The target was an aspartate kinase from Calditrichota, possibly just one domain of the enzyme. The site combined an exposed strand near its N-terminus with several neighbouring loops.

Target sequence: MIKIGGLVDQTNLTMYAITSLKDRPGAAAEVLNLFAREHINLEYITEGCCQQNYASLVFCVNSEFSQKVDTIIRENIEEHANHIRKREYVCILGIYGPHFREKPAIAAHFCSVLGRAGINILGLSSSISTISAIIDIREREKALNALMQVFKLP

Starting binder, an 89-residue minibinder: SGRRIEFELDEDWSEEEKAEVMAEALEQMEAMVRDLSEEDRERLREFFEENREFFEKVRERGEVEFNEEDIERFKELFREFKERIEELF

Folding the sequences together gives this model.
């Protein structure tokens, strides 16, 4: 049992994965700036490791903005990227607590719990005190039940 | 709603550990507010303005020493925040 200080549960999300953005410095930042100019709040989850002058970017938006995001991608990004994926009906589940940054085992436990429950992790993010995953919305209740068997609120 | 947050403190945690969790909880509260409409954000404006100095202290993640009164105040503010959010829906 691992004690945590909180839980985050975000629904009504659409996930986008943009891979192999065409080569130039700051390509990911340019994509993010497009959405910022349109006042679209992003849940930035992961950036792919690309050492050959291209980048991969995975993010979520509230689904109410998905049509606008689709338009922006089609008009500005599509010809500069090899692969763009959209996945509707996802959610983000996260936990937070003290010293997560200094406890790499927390991330391993988090991923193991979801894996043993048969839940595919579509994206993973961590910060100083938080770890979270993008999963299919249909798996949300199962994921919550599994996580709460290992991670306990006081 | 599209975002839900939970927050609890373990009595066995040090004040520094509690401050870390409180700072994260505050970040989650602020993220939830950013997801709200302009009208709904305005209804929460007074809540954040009345407690601005205290929330700045919380954001510093325990670089400023917290005492038990500060911790209890944050717990009460979190409960009040949750109530105000529930009233919007």
């Amino acid at each position: 049992m691992i004690k945590i200080g909180g839980l985050v549960d975000q629904t009504n999300l659409t996930m986008y994965a943009i891979t192999s953005l065409k080569d130039r410095p700051g390509a990911a930042a340019e994509v993010l700036n497009l959405f910022a100019r349109e006042h679209i709040n992003l849940e930035y989850i992961t950036e792919g490791c690309c050492q050959q002058n291209y980048a991969s970017l995975v993010f979520c938006v509230n689904s109410e903005f998905s049509q606008k995001v689709d338009t922006i991608i089609r008009e500005n990004i599509e010809e500069h990227a090899n692969h763009i994926r959209k996945r509707e009906y996802v959610c983000i589940l996260g936990i937070y607590g003290p010293h997560f940054r200094e406890k790499p085992a927390i991330a391993a436990h988090f991923c193991s719990v979801l894996g043993r429950a048969g839940i595919n992790i579509l994206g993973l993010s961590s910060s100083i005190s938080t770890i979270s995953a993008i999963i299919d919305i249909r798996e949300r209740e199962k994921a919550l039940n599994a996580l709460m068997q290992v991670f306990k609120l006081p | 709603s599209g975002r839900r947050i939970e927050f609890e403190l373990d009595e066995d945690w040090s004040e520094e550990e509690k401050a870390e969790v409180m700072a994260e909880a505050l970040e989650q509260m602020e993220a939830m507010v950013r997801d709200l409409s302009e009208e709904d954000r305005e209804r929460l404006r007074e809540f954040f303005e009345e407690n601005r100095e205290f929330f700045e202290k919380v954001r510093e993640r325990g670089e400023v020493e917290f005492n038990e009164e500060d911790i209890e105040r944050f717990k009460e503010l979190f409960r009040e925040f949750k109530e105000r959010i529930e009233e919007l829906f």

All structures and binding outcomes described here came from computation, and none was measured.

The binder's first strand paired with the target's strand from Gly5 to Asp9, while its first helix lay across target Tyr96 to His99 and reached Ser129. A script made swaps in the best design so far, the incumbent, and each variant was compared with that design. Swapped residues are always the binder's.

## Variant 1

Arg3Tyr + Glu8Gly + Gly62Glu changed two strand positions and one in the second helix. Arg3 had lain against target Gln10 and formed a salt bridge with Glu43. Glu8 had paired its backbone with target Gly5 and touched Pro154, while Gly62 had no lasting contact.

The variant was predicted to bind more tightly and became the incumbent. Tyr3 covered target Val8 and Gln10, and Gly8 kept the backbone pairing. Binder Ile5 now reached target Val8, and binder Asp12 bridged to target Lys3. Extra nonpolar contact may have helped, as may replacing a helical glycine, but no swap could be credited alone.

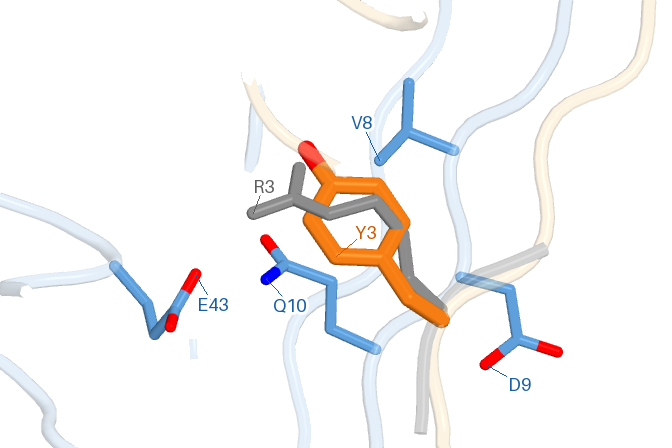
Arg3Tyr near target Val8, Gln10 and Glu43, with the old side chain in gray, the new one in orange and target residues in blue. Each close-up shows one of several predicted models, with close polar atoms joined by dashes; the text counts only contacts that most of the models share.

## Variant 2

Ile71Val shortened a third-helix residue with no steady hold on the target. The swap was predicted to be tolerated, and the incumbent stayed. Valine made no contact either, and the fold could apparently spare a methyl group.

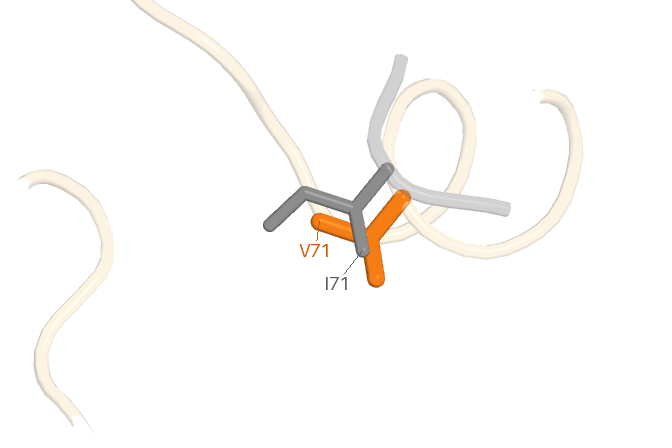
Ile71Val, with no target residue near enough to draw.

## Variant 3

In Glu6Gln + Glu17Asn + Ala25Leu, all three positions faced the target. Glu6 had paired with target Leu7, touched Leu153 and hydrogen-bonded through its backbone to Tyr96. Glu17 had rested on target Pro98 and bonded to His99, and Ala25 had sat against Tyr96.

By the model, this variant was far less likely to bind, and it was dropped. It could not be placed reliably, so its contacts were unknown. Leucine may have been too bulky beside target Tyr96, or asparagine too short for His99.

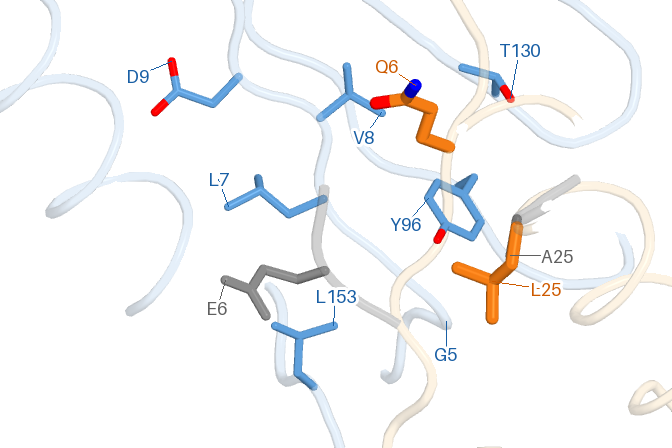
Glu6Gln and Ala25Leu, overlaid on the earlier design's pose, near target Leu7, Tyr96 and Leu153.

## Variant 4

Leu9Phe enlarged a loop residue that had only grazed target Pro154. The modelled interface deteriorated sharply, so leucine stayed. Phe9 still only brushed Pro154, and the bridge from binder Asp12 to target Lys3 disappeared. The ring may have disturbed the loop between strand and helix, though the contacts hardly explained so large an effect.

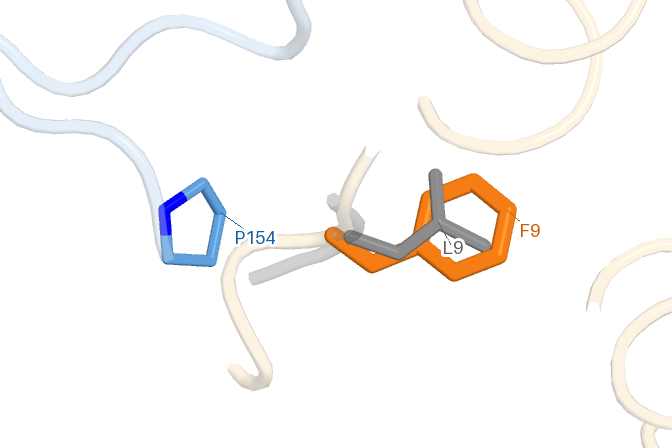
Leu9Phe beside target Pro154.

## Variant 5

Glu6Arg reversed the charge of the strand residue lying on target Leu7 and Leu153. Predicted binding was essentially unchanged, and the swap was not kept. Arg6 preserved those contacts and the backbone bonds to target Leu7 and Tyr96, although binder Ile5 slipped off target Val8. Charge seemed to matter little here, perhaps because both side chains offer a carbon stem to the leucines.

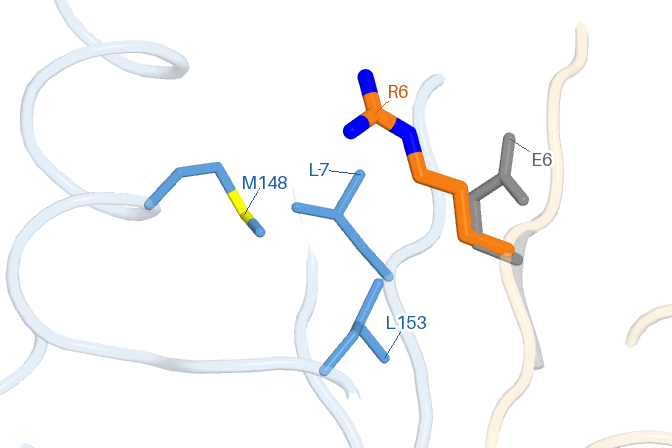
Glu6Arg near target Leu7, Met148 and Leu153.

## Variant 6

Gly2Asn + Tyr3Arg + Arg43Glu included a return to the original residue at position 3. Gly2 had backbone bonds to target Thr11, Tyr3 covered Val8 and Gln10, and binder Arg43 had no stable contact.

The model found it about as likely to bind, leaving the incumbent in place. Asn2 kept the bonds and added contact with target Asn12. Arg3 bonded to target Gln10 and recovered the salt bridge with target Glu43, but neither it nor binder Ile5 packed against Val8. Polar gains may have offset nonpolar losses.

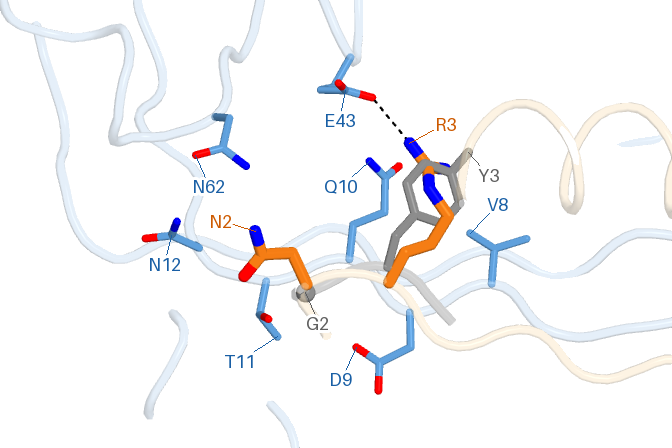
Gly2Asn and Tyr3Arg near target Val8, Gln10, Thr11, Asn12 and Glu43.

## Variant 7

Glu17Asp + Val21Ile + Arg34Asn all fell in the first helix. Glu17 had engaged target Pro98 and His99, Val21 had nestled among Gly5, Tyr96, Gly97 and Pro98, and Arg34 had skimmed Asn41.

This variant was predicted to bind more weakly and was set aside. The new residues kept the same partners, but binder Glu20 lost its bonds to target His99 and Ser129, with binder Glu24 picking up Ser129. Binder Arg4 also lost a salt bridge to target Asp9. A shorter residue at 17 or a larger one at 21 may have nudged the helix.

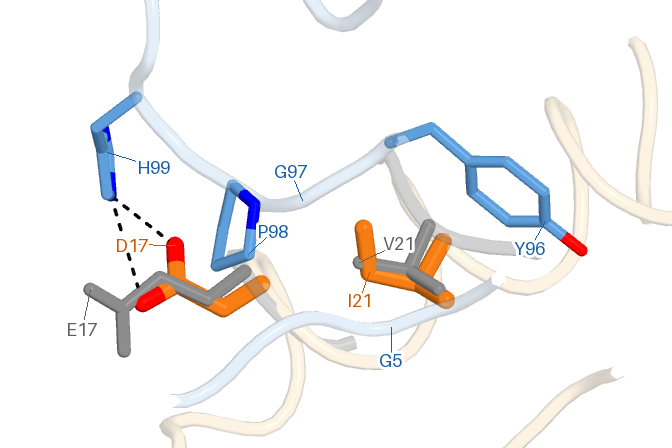
Val21Ile and Glu17Asp near target Gly5, Tyr96, Pro98 and His99.

## Variant 8

Tyr3Phe + Ile5Val + Glu20Phe altered both strand and helix. Tyr3 and Ile5 had shared target Val8, while Glu20 had touched Pro98 and bonded to Ser129 and the His99 backbone.

The combination was predicted to be damaging and was not retained. Phe3 packed as tyrosine had, but Val5 no longer reached target Val8. Phe20 lay on target Ile128 and Ser129, unable to make glutamate's hydrogen bonds. Binder Glu24 again bonded to Ser129, which apparently did not make up for the losses.

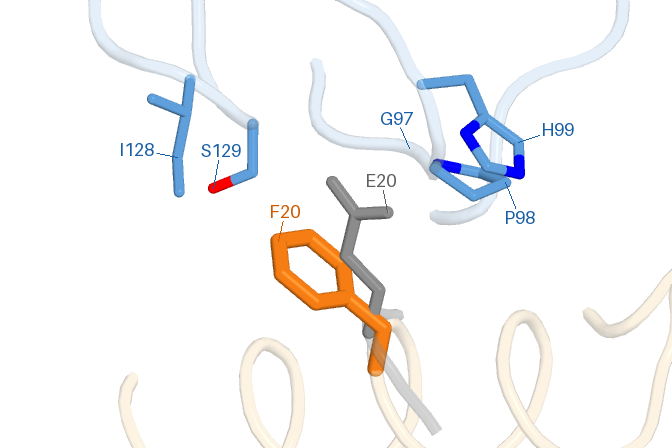
Glu20Phe near target Pro98, His99, Ile128 and Ser129.

## Variant 9

Asp35Ser replaced a first-helix acid that pressed against target Glu43, another negative charge. The modelled interface improved, making this the new incumbent. Ser35 made only glancing contact with target Asn41 and Glu43, so the gain probably came from relieving repulsion with a small, neutral side chain.

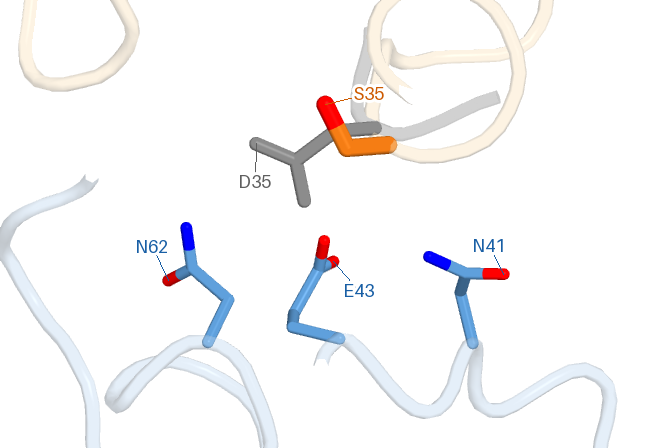
Asp35Ser near target Asn41 and Glu43.

## Variant 10

Arg61Ala trimmed a second-helix residue that had no persistent target partner. The model saw no real difference in binding, and the incumbent stood. Alanine also stayed clear of the target, and it suits a helix well.

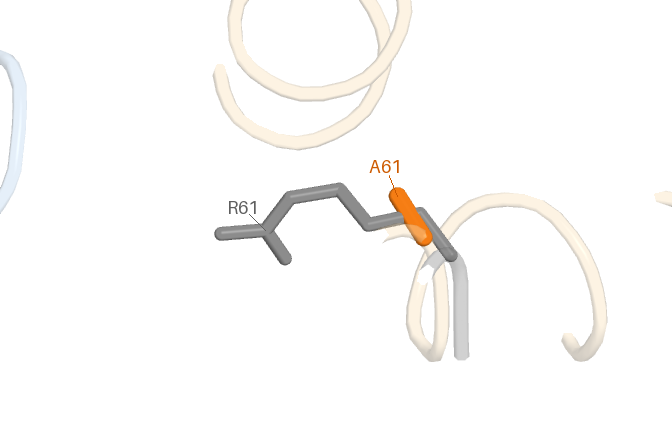
Arg61Ala, with no target residue within drawing range.

## Variant 11

Glu27Ser + Met32Gln + Asp40Asn changed two first-helix residues and one in the second helix, none in steady contact with the target. Tighter binding was predicted, and all three were carried forward in a new incumbent. The replacements made no lasting contacts either, so the interface offered no explanation. Removing two negative charges may have altered long-range electrostatics, but that was only a guess.

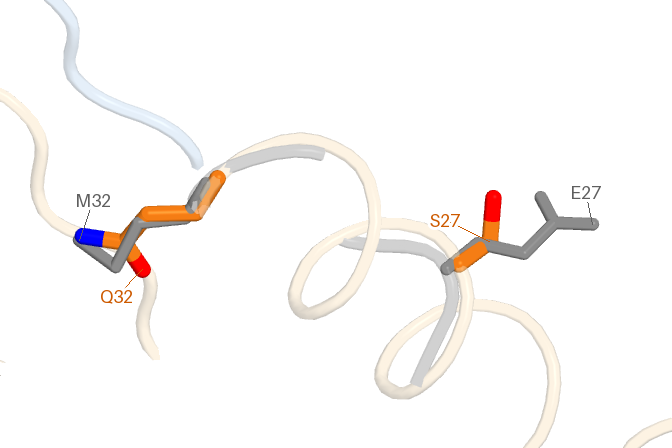
Glu27Ser and Met32Gln, with no target residue close enough to show.

## Variant 12

Tyr3Glu + Glu6Gly + Glu17Asp came next. Tyr3 now rested on target Gln10 alone, Glu6 held Leu7 and Tyr96, and Glu17 held Pro98 and His99.

The variant was less likely to bind, by the model, and was discarded. Glu3 bonded to target Thr11, and binder Arg34 gained a bridge to target Glu43. However, binder Gly2 and Arg4 lost their backbone bonds to target Thr11 and Asp9. Gly6 kept only its pairing with Leu7, and Asp17 retained its bond to His99. The strand seemed to fray, possibly because glycine made it more flexible.

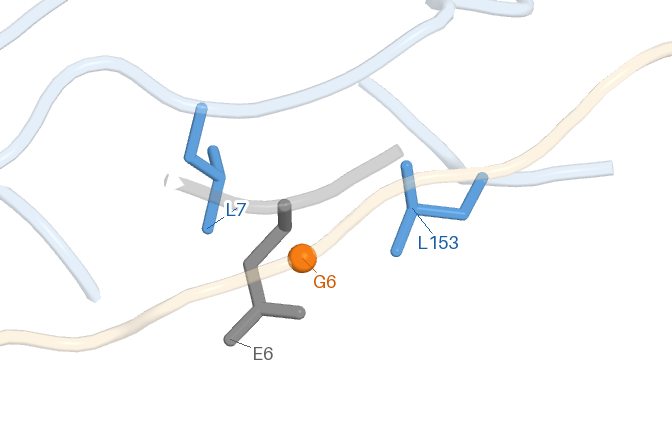
Glu6Gly near target Leu7 and Leu153.

## Variant 13

Tyr3His + Glu6Ile + Glu24Arg replaced the ring on target Gln10, the strand residue paired with Leu7, and a helix acid that touched Tyr96 and Ser129 and bonded to Thr130.

Predicted binding weakened, so the incumbent remained. The pose shifted, with His3 bonding to target Thr11 and the binder's N-terminal end reaching target Arg140 and Glu141. Ile6 touched target Leu7 and Leu153, but backbone pairing with Leu7, Asp9 and Thr11 was gone. Arg24 lost the Thr130 bond. The new contacts were probably a poor substitute for the paired strands.

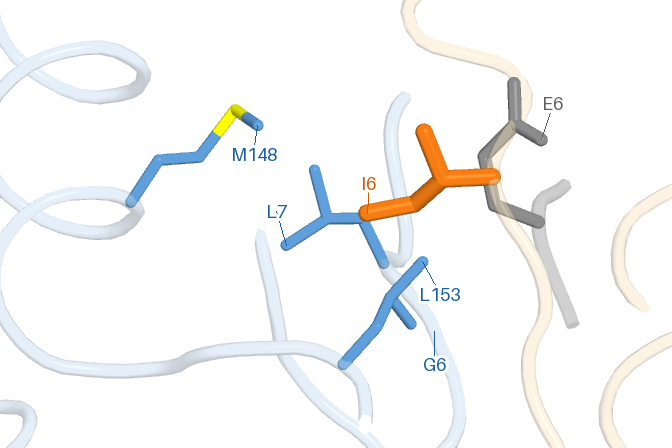
Glu6Ile near target Gly6, Leu7, Met148 and Leu153.

## Variant 14

Arg4Ile replaced a strand residue that had both a backbone bond and a salt bridge to target Asp9, but sat near the like-charged Arg140. The swap was predicted to be neutral and was not adopted. Ile4 kept just the backbone bond. Losing an attraction and a repulsion together may have roughly cancelled out.

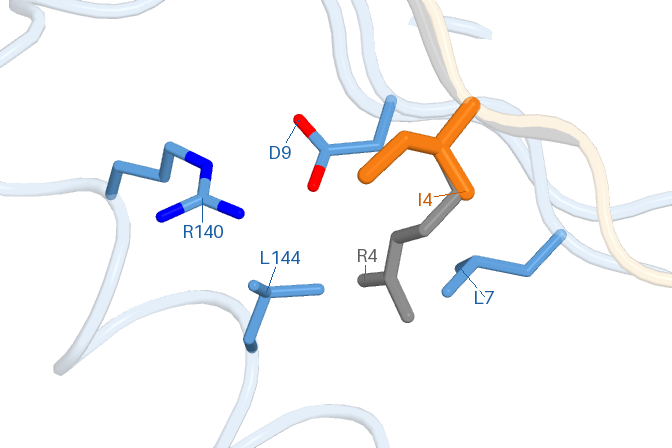
Arg4Ile near target Leu7, Asp9, Arg140 and Leu144.

## Variant 15

Tyr3Leu + Glu17Leu + Arg34Thr involved the residues on target Gln10, on Pro98 and His99, and at the edge of Asn41, respectively.

The variant was predicted to bind much more weakly and was rejected. All three kept their neighbours, but Leu17 could not hydrogen-bond to His99. Along the helix, binder Glu20 lost its bond to target Ser129, Val21 left target Tyr96, and Glu24 moved its bond from Thr130 to Ser129. Losing the polar anchor at 17 may have unseated the helix, though that swap was not tested alone.

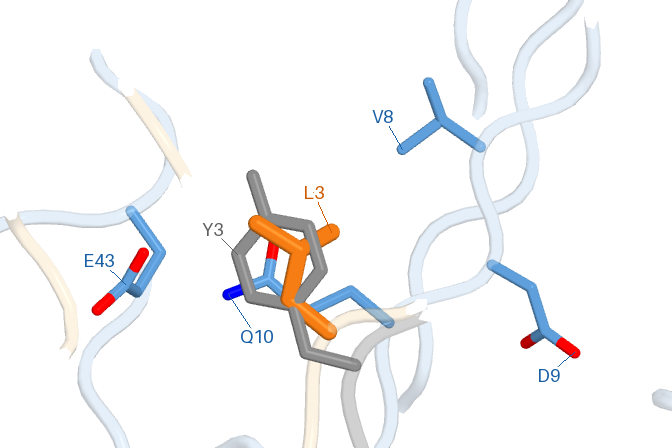
Tyr3Leu near target Val8, Gln10 and Glu43.

## Variant 16

Tyr3Arg + Gly8Ile + Asp10Leu spanned the strand and following loop. Tyr3 had touched target Gln10, Gly8 had paired with Gly5, and Asp10 had formed a salt bridge with Lys3.

The modelled interface deteriorated badly, and the incumbent was kept. Arg3 bonded to target Gln10, and Ile8 added contact with Gly5 and Pro154. Leu10 touched target Lys3 without the salt bridge, and binder Trp13 lost contact with that lysine. Since Arg3 had been tolerated in variant 6, crowding at 8 or the missing charge at 10 seemed likelier causes.

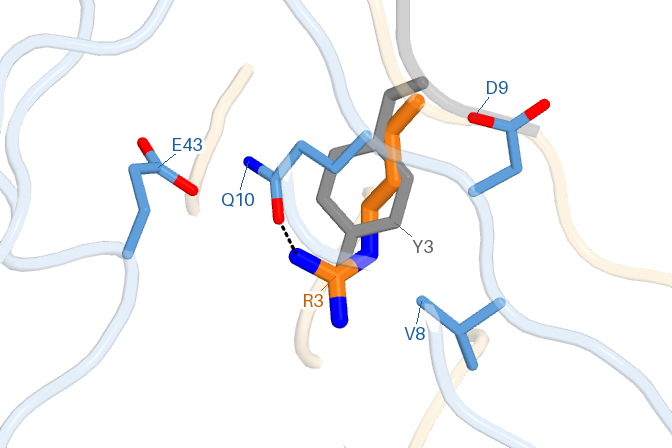
Tyr3Arg near target Val8, Gln10 and Glu43.

## Variant 17

Glu20Gln + Arg34Phe + Ser35Leu all lay on the first helix. Glu20 had bonded to target His99 and Ser129, Arg34 had brushed Asn41, and Ser35 had lightly touched Asn41 and Glu43.

The model rated the variant much less likely to bind, and it went no further. Gln20 kept the His99 bond but lost Ser129. Phe34 settled on target Asn41, adding a backbone bond, and Leu35 pressed on Glu43. Covering these polar groups with greasy side chains may have been costly, as may the lost bond.

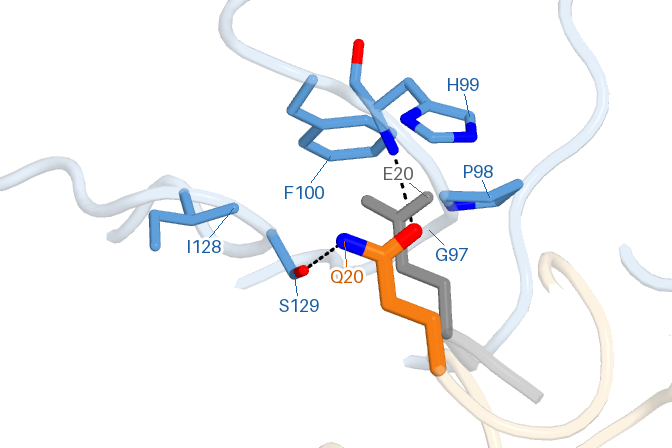
Glu20Gln near target Pro98, His99 and Ser129.

## Variant 18

Asp12Tyr removed a loop acid that formed a salt bridge with target Lys3. It was predicted to be tolerated, with no gain to displace the incumbent. Tyr12 found no steady partner. This bridge was apparently dispensable, perhaps because binder Asp10 also paired with the lysine.

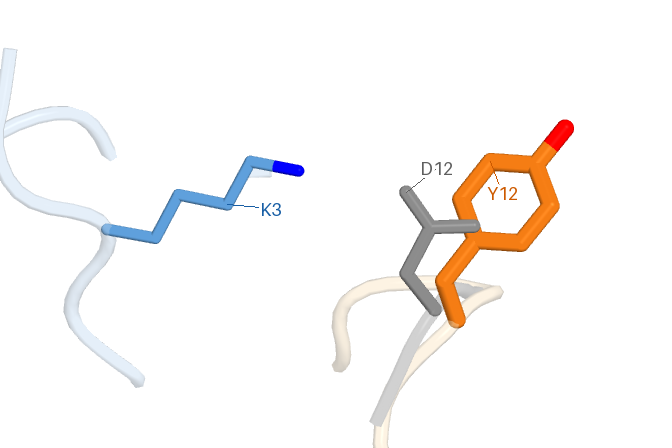
Asp12Tyr beside target Lys3.

## What the predictions favored

The best design was variant 11, carrying Arg3Tyr + Glu8Gly + Glu27Ser + Met32Gln + Asp35Ser + Asp40Asn + Gly62Glu. It was predicted to bind far more tightly than the starting binder, with a confidently modelled interface.

Final sequence: SGYRIEFGLDEDWSEEEKAEVMAEALSQMEAQVRSLSEENRERLREFFEENREFFEKVREREEVEFNEEDIERFKELFREFKERIEELF

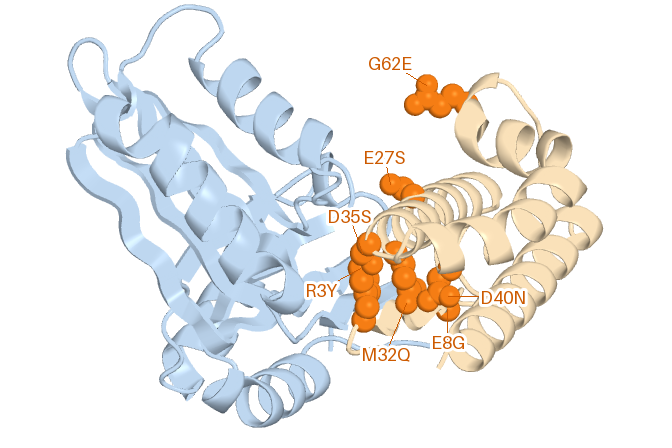
The final complex, with the target in pale blue, the binder in pale orange and side chains that differ from the start as orange spheres.

The predictions favored intact backbone pairing from binder positions 2, 4, 6 and 8 to target Thr11, Asp9, Leu7 and Gly5. Side chains there had some freedom, with isoleucine tolerated at 4 and arginine at 6. In the loop, they favored leucine over phenylalanine at 9. The best design also kept binder Asp10 on target Lys3, and Trp13, which was never varied, across target Lys3 to Gly5 and Pro98.

On the helix, the favored pattern was compact, nonpolar Val21 and Ala25 against the target's Tyr96 region, with Glu17, Glu20 and Glu24 hydrogen-bonding to target His99, Ser129 and Thr130. Every variant that changed one of these was predicted to bind more weakly, though always alongside other swaps.

The clearest single preference was for small, neutral serine over aspartate at 35, facing target Glu43. The predictions argued against like charge there, and more tentatively against bulky nonpolar residues at 34 and 35 or new contacts gained at the expense of the strand pairing and the helix's hydrogen bonds.